# Fitting a minibinder to a lipoyl-binding domain

How do you grip a patch of greasy side chains that has positive charges beside it? Nonpolar groups need close neighbours to shield them from water, while charges need water or a polar partner. This site on a lipoyl-binding domain-containing protein from Dialister poses both problems, with valine, leucine and proline alongside an arginine and a lysine.

Target sequence: MKNWQKAGLAAAAALLMAMPAEAAEVSQNAVLSGKVTSVVEVNTPVKEGQVLATVDSLVGPVPAVRADTDGVVTKVLVVKGQQINKQDAVAVIETK

The starting minibinder, 64 residues long: SAELIRRLERLRARAVREDPGNGRVVDYIIELARTNPKMADLIQDMLDNGMEADLIDVFRRMLQ

Modelled complex:
Amino acid sequence: MKNWQKAGLAAAAALLMAMPAEAAEVSQNAVLSGKVTSVVEVNTPVKEGQVLATVDSLVGPVPAVRADTDGVVTKVLVVKGQQINKQDAVAVIETK
Amino acid sequence: SAELIRRLERLRARAVREDPGNGRVVDYIIELARTNPKMADLIQDMLDNGMEADLIDVFRRMLQ
Repeated sequence: MKNWQKAGLAAAAALLMAMPAEAAEVSQNAVLSGKVTSVVEVNTPVKEGQVLATVDSLVGPVPAVRADTDGVVTKVLVVKGQQINKQDAVAVIETK
Repeated sequence: SAELIRRLERLRARAVREDPGNGRVVDYIIELARTNPKMADLIQDMLDNGMEADLIDVFRRMLQ
């Protein structure tokens, strides 16, 4: 009889149930500096690669922040007209 | 700089494989990079941040 094999299966199942299932909040940071020309609103569903903010430039508005993953915008840390710099946190998304 | 131009020529080859119309757009980007220092700085910055598709899209808009 192989009762220790049953205990191994139960332990593996318990580990899977103990794994965090909560969504993660991930800061989305600017890759370009400039004056914000648009920014997403809180509670906006977004997909990976979606533009979250644009800045003014020599060629007009350019994307400065893109979503790193799918999720929902939970915080917006800037307003239109604000000067931002590279690496500034601009939005926070909650991942799926 | 010569390094920037080489980066843009590599971008051109990739972009044309996706869409032959991208060749004219990247040729315009290269012209601006050679002739306008402020544009060269912007182009360099976008490339350094991996924004190749955005670079093409923005300059395509300028050509229209």

The binder faces the site with helices 3 and 4 and the loop between them. Every structure and binding outcome here comes from computation, not experiment. Each mutant is built on the best design so far, and its substitutions carry forward only if it ranks higher.

## 1. Position 59

The binder's F59, in helix 4, rests against target V59. Can a mutant with F to Y at position 59 out-bind the starting design in the model?

Result: No, it falls far short. No reliable bound structure emerges. Tyrosine adds only a hydroxyl, which may be costly to bury in a nonpolar contact.

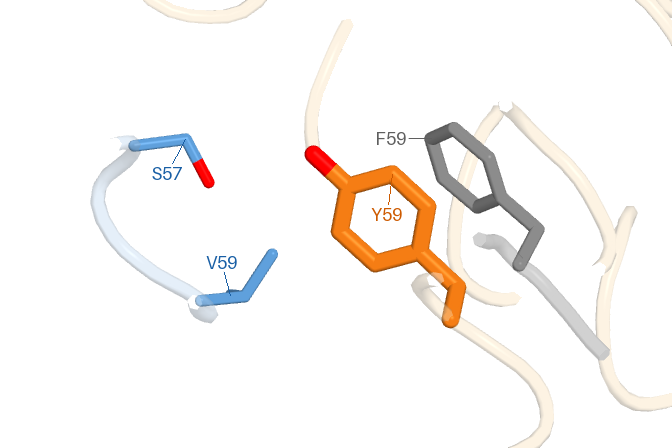
F to Y at position 59, with the old side chain gray, the new one orange, and target S57 and V59 blue. Throughout, dashed lines are the polar contacts of just the one model drawn; the text counts only contacts that most of the models share.

## 2. Positions 42 and 46

In helix 3, L42 touches target V59 and M46 touches target L32. Does combining L to F at position 42 with M to E at position 46 reduce predicted binding?

Result: Yes, sharply. The binder's placement becomes uncertain. The bulkier ring, the charge beside a leucine, or both could be responsible.

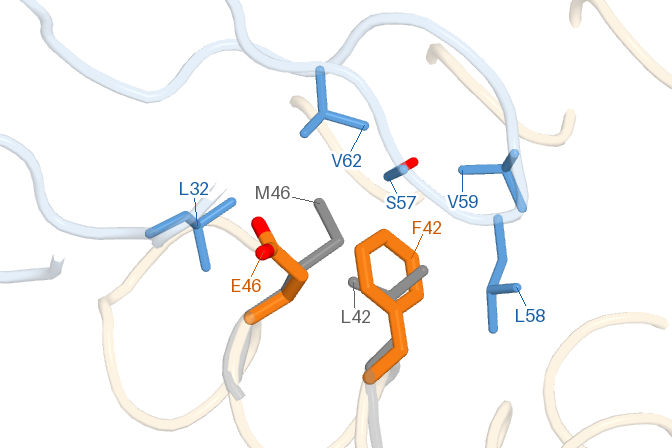
L to F at position 42 and M to E at position 46, overlaid on the earlier pose near target L32, V59 and V62.

## 3. Positions 38 and 45

Also in helix 3, K38 grazes target L58, while D45 touches target L32 and forms a salt bridge with target K86. Is K to M at position 38, plus D to Y at position 45, positive, negative or null for predicted affinity?

Result: Strongly negative, most likely. The model cannot place the binder reliably. Removing the acid is a plausible cause, though neither substitution is tested alone.

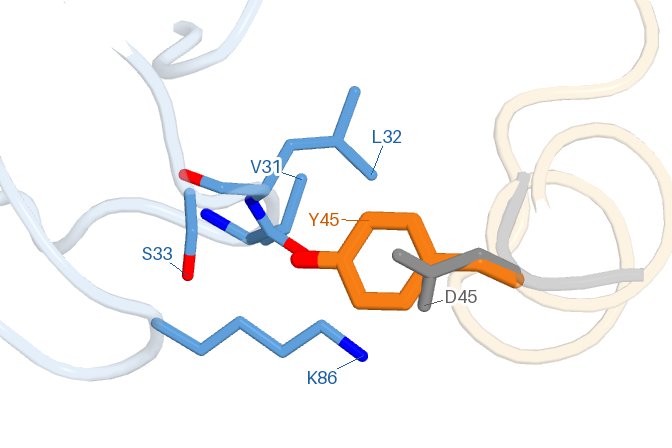
D to Y at position 45, overlaid on the earlier pose near target L32 and K86.

## 4. Position 49

N49, in helix 3, leans on target V31 and hydrogen-bonds to its backbone. Does N to V at position 49 tend to improve or spoil modelled binding?

Result: It seems to do neither, so N49 stays. Valine still touches target V31, but the hydrogen bond goes, as does one from binder R61 to target P61. Nonpolar contact may compensate.

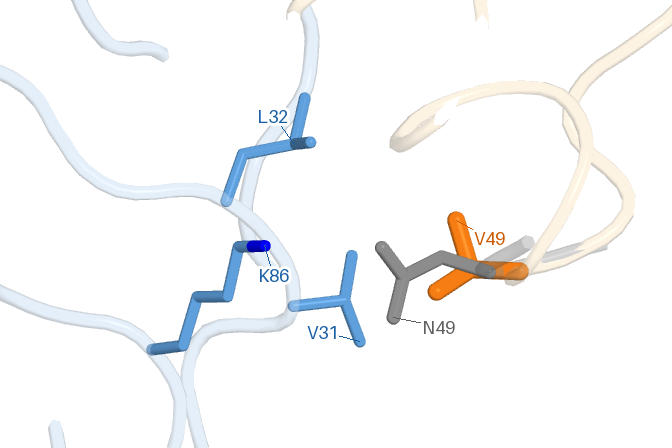
N to V at position 49, beside target V31, L32 and K86.

## 5. Position 38

Binder K38 only just reaches target L58. Is a mutant with K to V at position 38 predicted to out-bind the best design so far?

Result: No, it falls short. Valine settles against target L58, but binder L42 loses target V59. The new contact may come at the expense of a more useful one.

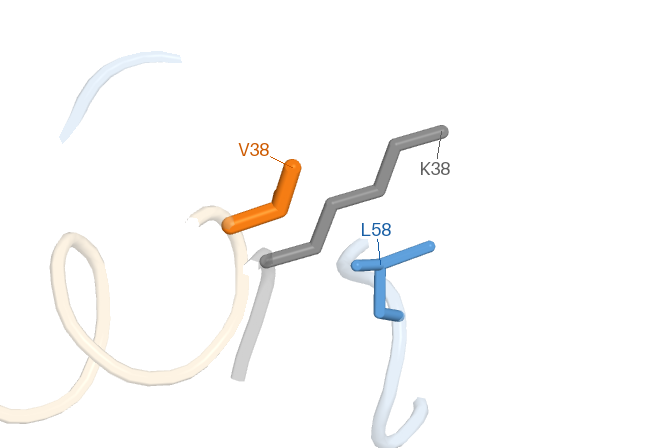
K to V at position 38, beside target L58.

## 6. Position 54

D54, in helix 4, lies against target P63 and makes a salt bridge with target R66. Does D to E at position 54 reduce predicted binding?

Result: Yes, greatly. No dependable complex emerges. Since the charge is unchanged, the extra carbon probably puts the carboxylate in an awkward place.

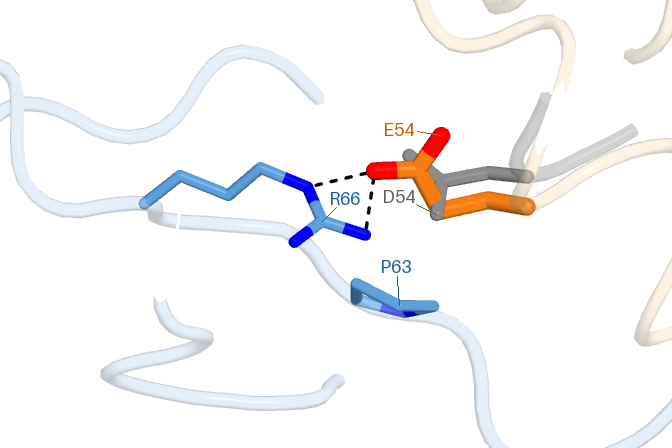
D to E at position 54, beside target P63 and R66.

## 7. Position 49

Binder N49 holds target V31 through packing and a backbone hydrogen bond. Is N to I at position 49 positive, negative or null for computed affinity?

Result: Very negative, most likely. The bound arrangement is left unresolved. Valine gives up the same hydrogen bond and ties, so isoleucine's extra bulk is the likelier problem.

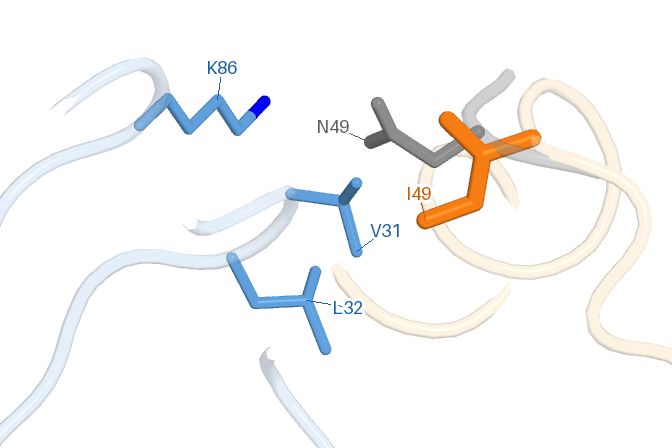
N to I at position 49, beside target V31, L32 and K86.

## 8. Positions 42 and 54

Binder L42 meets target V59, and binder D54 meets target P63 and R66. Does L to S at position 42, with D to S at position 54, improve or spoil predicted binding?

Result: It spoils it badly. The model finds no convincing fit. Serine supplies neither leucine's nonpolar bulk nor aspartate's charge, and either loss could matter.

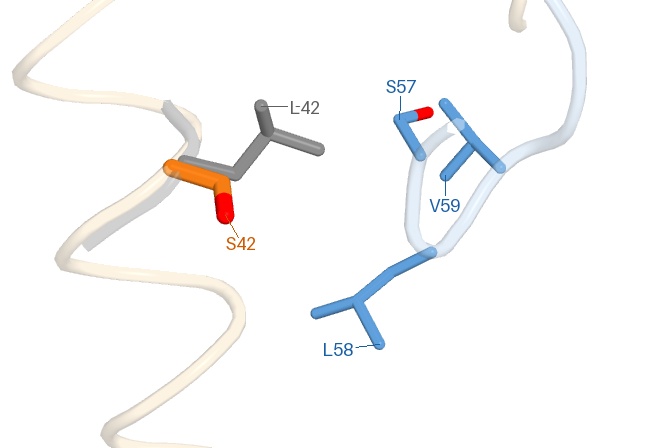
L to S at position 42, overlaid on the earlier pose near target S57, L58 and V59.

## 9. Positions 45 and 61

Binder D45 contacts target L32 and K86, while R61 in helix 4 hydrogen-bonds to the backbone of target P61. Can D to P at position 45, with R to K at position 61, give stronger predicted binding?

Result: No, it falls far short. The complex is too uncertain to read. Proline removes the acid and may distort helix 3, while lysine may miss the backbone that arginine reaches.

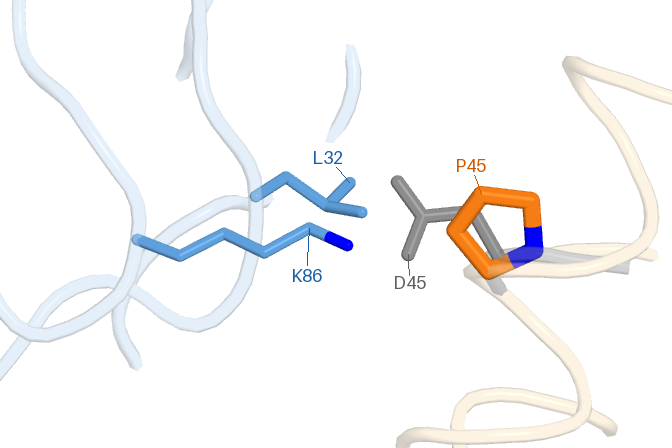
D to P at position 45, overlaid on the earlier pose near target L32 and K86.

## 10. Position 51

From the binder's loop, M51 touches both target L32 and target P63. Does M to V at position 51 reduce modelled binding?

Result: Yes, by a wide margin. The binder has no clear placement. A short, branched side chain probably cannot span the gap as flexible methionine does.

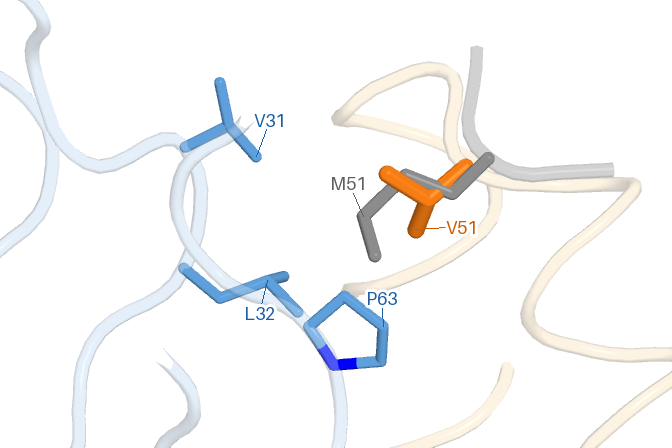
M to V at position 51, beside target V31, L32 and P63.

## 11. Positions 51 and 62

Binder M51 spans target L32 and P63, and M62 in helix 4 touches target V59. Is M to F at both positions 51 and 62 positive, negative or null for predicted affinity?

Result: Negative, most likely. Binder F51 meets target V31, P63 and R66 but leaves L32, while binder F62 keeps target V59. The binder's L42, M46 and R61 lose their contacts, suggesting that one or both rings shift the helices.

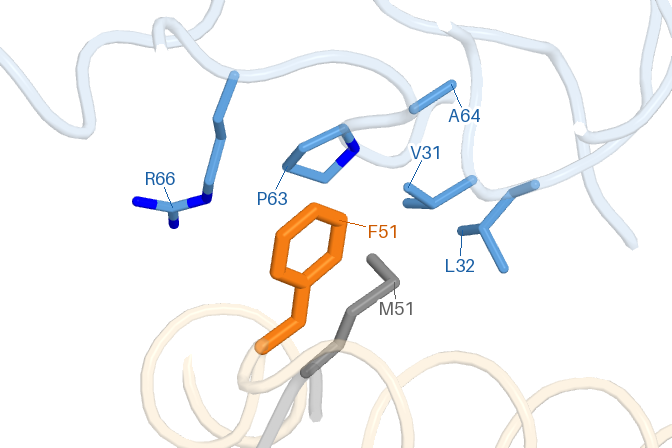
M to F at position 51, beside target V31, L32, P63 and R66.

## 12. Positions 51 and 62

The same methionines cover target L32, P63 and V59. Does M to V at position 51, with M to Q at position 62, tend to improve or spoil computed binding?

Result: It tends to spoil it. Valine's short reach is again a suspect. The drop is milder than with valine alone, but there is no trustworthy structure to explain why.

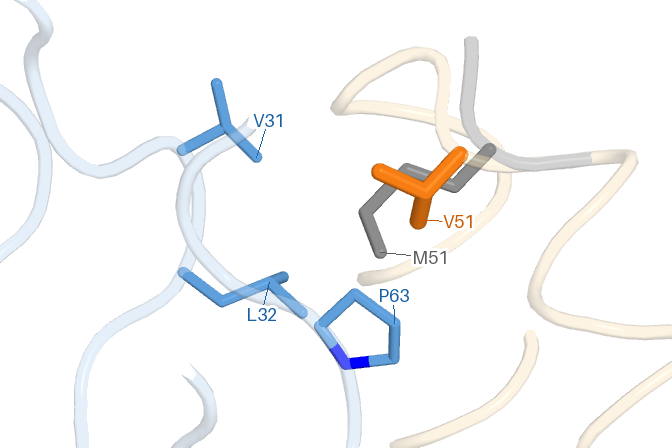
M to V at position 51, beside target V31, L32 and P63.

## 13. Position 58

The binder's V58, in helix 4, sits against target V59 and V62. Can a mutant with V to A at position 58 out-bind the best design so far in the model?

Result: Yes, it can, and A58 carries forward. Alanine keeps target V59, and binder M46 takes over the contact with target V62. The smaller side chain may let its neighbours settle more comfortably.

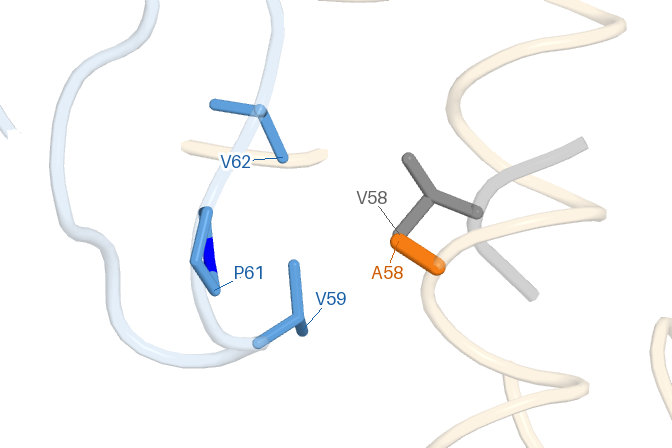
V to A at position 58, beside target V59, P61 and V62.

## 14. Positions 54 and 61

Binder D54 touches target P63 and pairs with target R66, while binder R61 bonds to the backbone of target P61. Does D to S at position 54, with R to Q at position 61, reduce predicted binding?

Result: Yes, severely. No credible complex appears. Both replacements are shorter and uncharged, so helix 4 may lose either polar anchor or both.

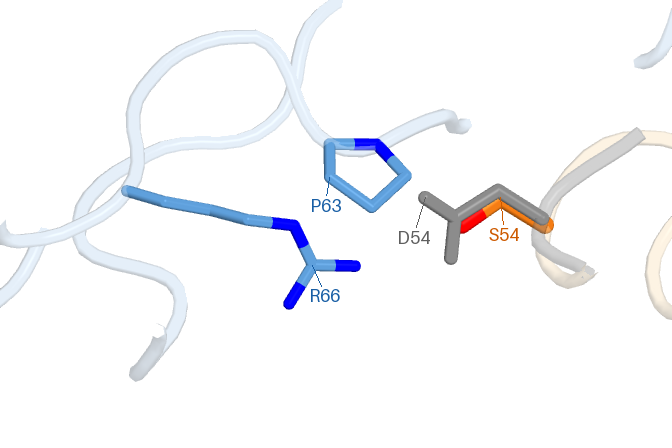
D to S at position 54, overlaid on the earlier pose near target P63 and R66.

## 15. Position 46

Binder M46 now touches target L32 and V62. Is M to S at position 46 positive, negative or null for expected affinity?

Result: Heavily negative, most likely. The model no longer settles on a bound position. Small, polar serine probably leaves a hollow between nonpolar surfaces.

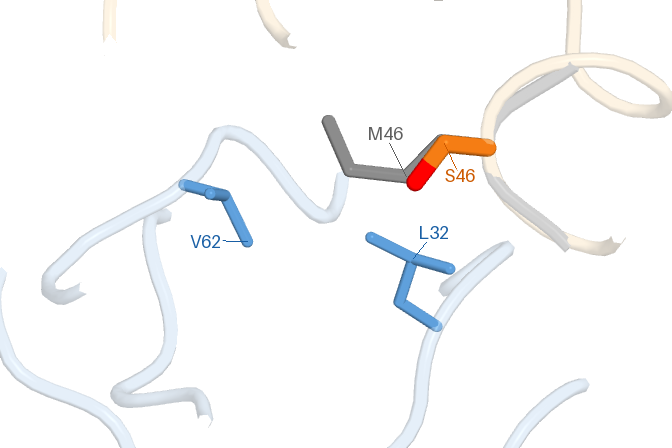
M to S at position 46, overlaid on the earlier pose near target L32 and V62.

## 16. Position 52

E52, at the start of helix 4, makes no lasting contact with the target. Does E to G at position 52 tend to improve or spoil predicted binding?

Result: It tends to improve it, and G52 is kept. Glycine has no steady partner either, so contacts do not explain the gain. It might ease the turn out of the loop.

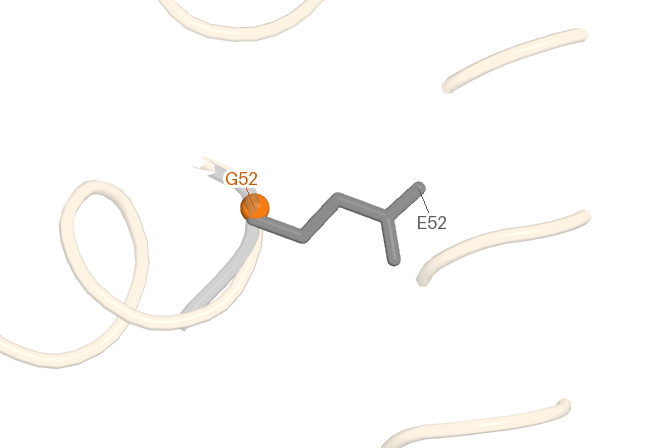
E to G at position 52, with no target residue close enough to draw.

## 17. Positions 32 and 45

The binder's own L32, in helix 2, has no regular target contact, and its D45 now makes only the salt bridge to target K86. Can L to Q at position 32, with D to E at position 45, give stronger modelled binding?

Result: Yes, it can, and both carry forward. Binder E45 keeps the salt bridge and reaches target L32, while binder Q32 gains no steady contact. Glutamate's length may help, but the two effects cannot be separated.

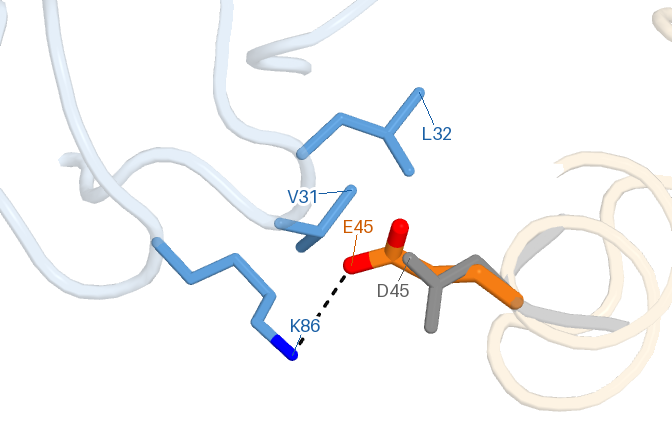
D to E at position 45, beside target V31, L32 and K86.

## 18. Positions 51 and 62

Binder M51 still spans target L32 and P63, with binder M62 on target V59. Does M to I at position 51, with M to Y at position 62, reduce predicted binding?

Result: Yes, steeply. Binder I51 keeps target L32 but loses P63. Binder Y62 stays on target V59, which binder A58 no longer touches. A new hydrogen bond from binder N49 to target K86 apparently cannot offset the poorer packing.

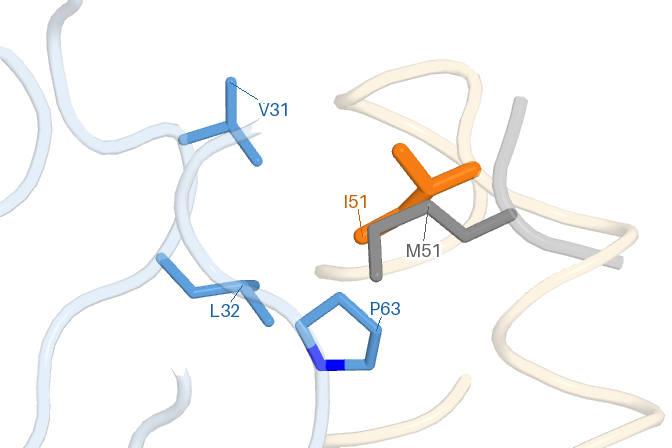
M to I at position 51, beside target V31, L32 and P63.

## 19. Position 39

M39, in helix 3, lies across target L58 and V59. Is M to L at position 39 positive, negative or null for predicted affinity?

Result: Null, most likely, so M39 stays. Leucine touches only target L58. Losing target V59 may cost little because other binder residues also cover it.

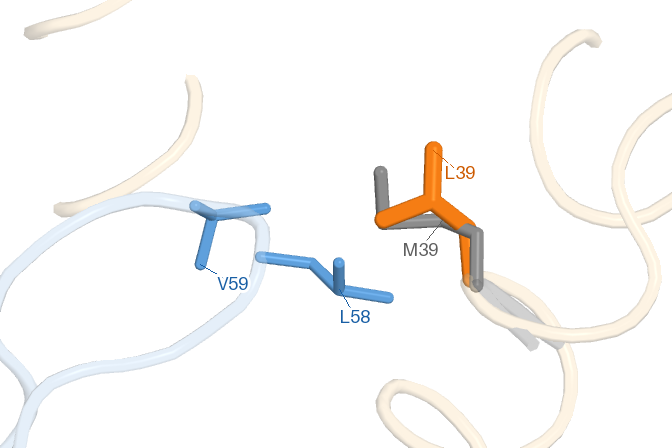
M to L at position 39, beside target L58 and V59.

## What this target wants from a binder

The best design overall is mutant 17, which is predicted to bind far better than the start. It carries L to Q at position 32, D to E at position 45, E to G at position 52 and V to A at position 58.

Final sequence: SAELIRRLERLRARAVREDPGNGRVVDYIIEQARTNPKMADLIQEMLDNGMGADLIDAFRRMLQ

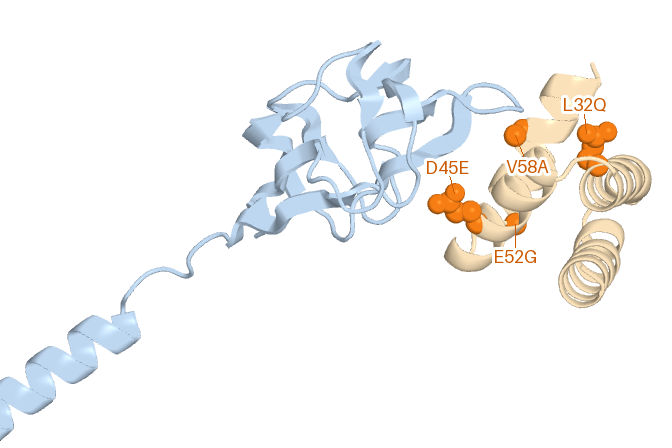
The final complex, with the target pale blue, the binder pale orange, and side chains that differ from the start as orange spheres.

The predictions favor a snug nonpolar pocket around target V59, built from binder M39, L42, A58, F59 and M62. Within it, position 58 does better with alanine than valine, 59 prefers phenylalanine to tyrosine, and 39 accepts leucine. Flexible methionines suit binder position 46, against target V62, and position 51, across target L32 and P63.

They also favor an acid for each positive charge: aspartate at binder position 54 for target R66, and glutamate at 45 for target K86, though that glutamate is tested only alongside binder Q32. Binder N49 and R61 hydrogen-bond to the target backbone, although valine does about as well at 49. Glycine is preferred to glutamate at binder position 52, despite having no steady target contact.

In the binder, the predictions argue against lengthening the acid at 54, serine at 46, isoleucine at 49, and valine at 38 or 51. Every mutant that introduces a new aromatic ring also fares worse, though always with a second substitution present. In these models, the site rewards side chains of well-matched length and shape more than added bulk.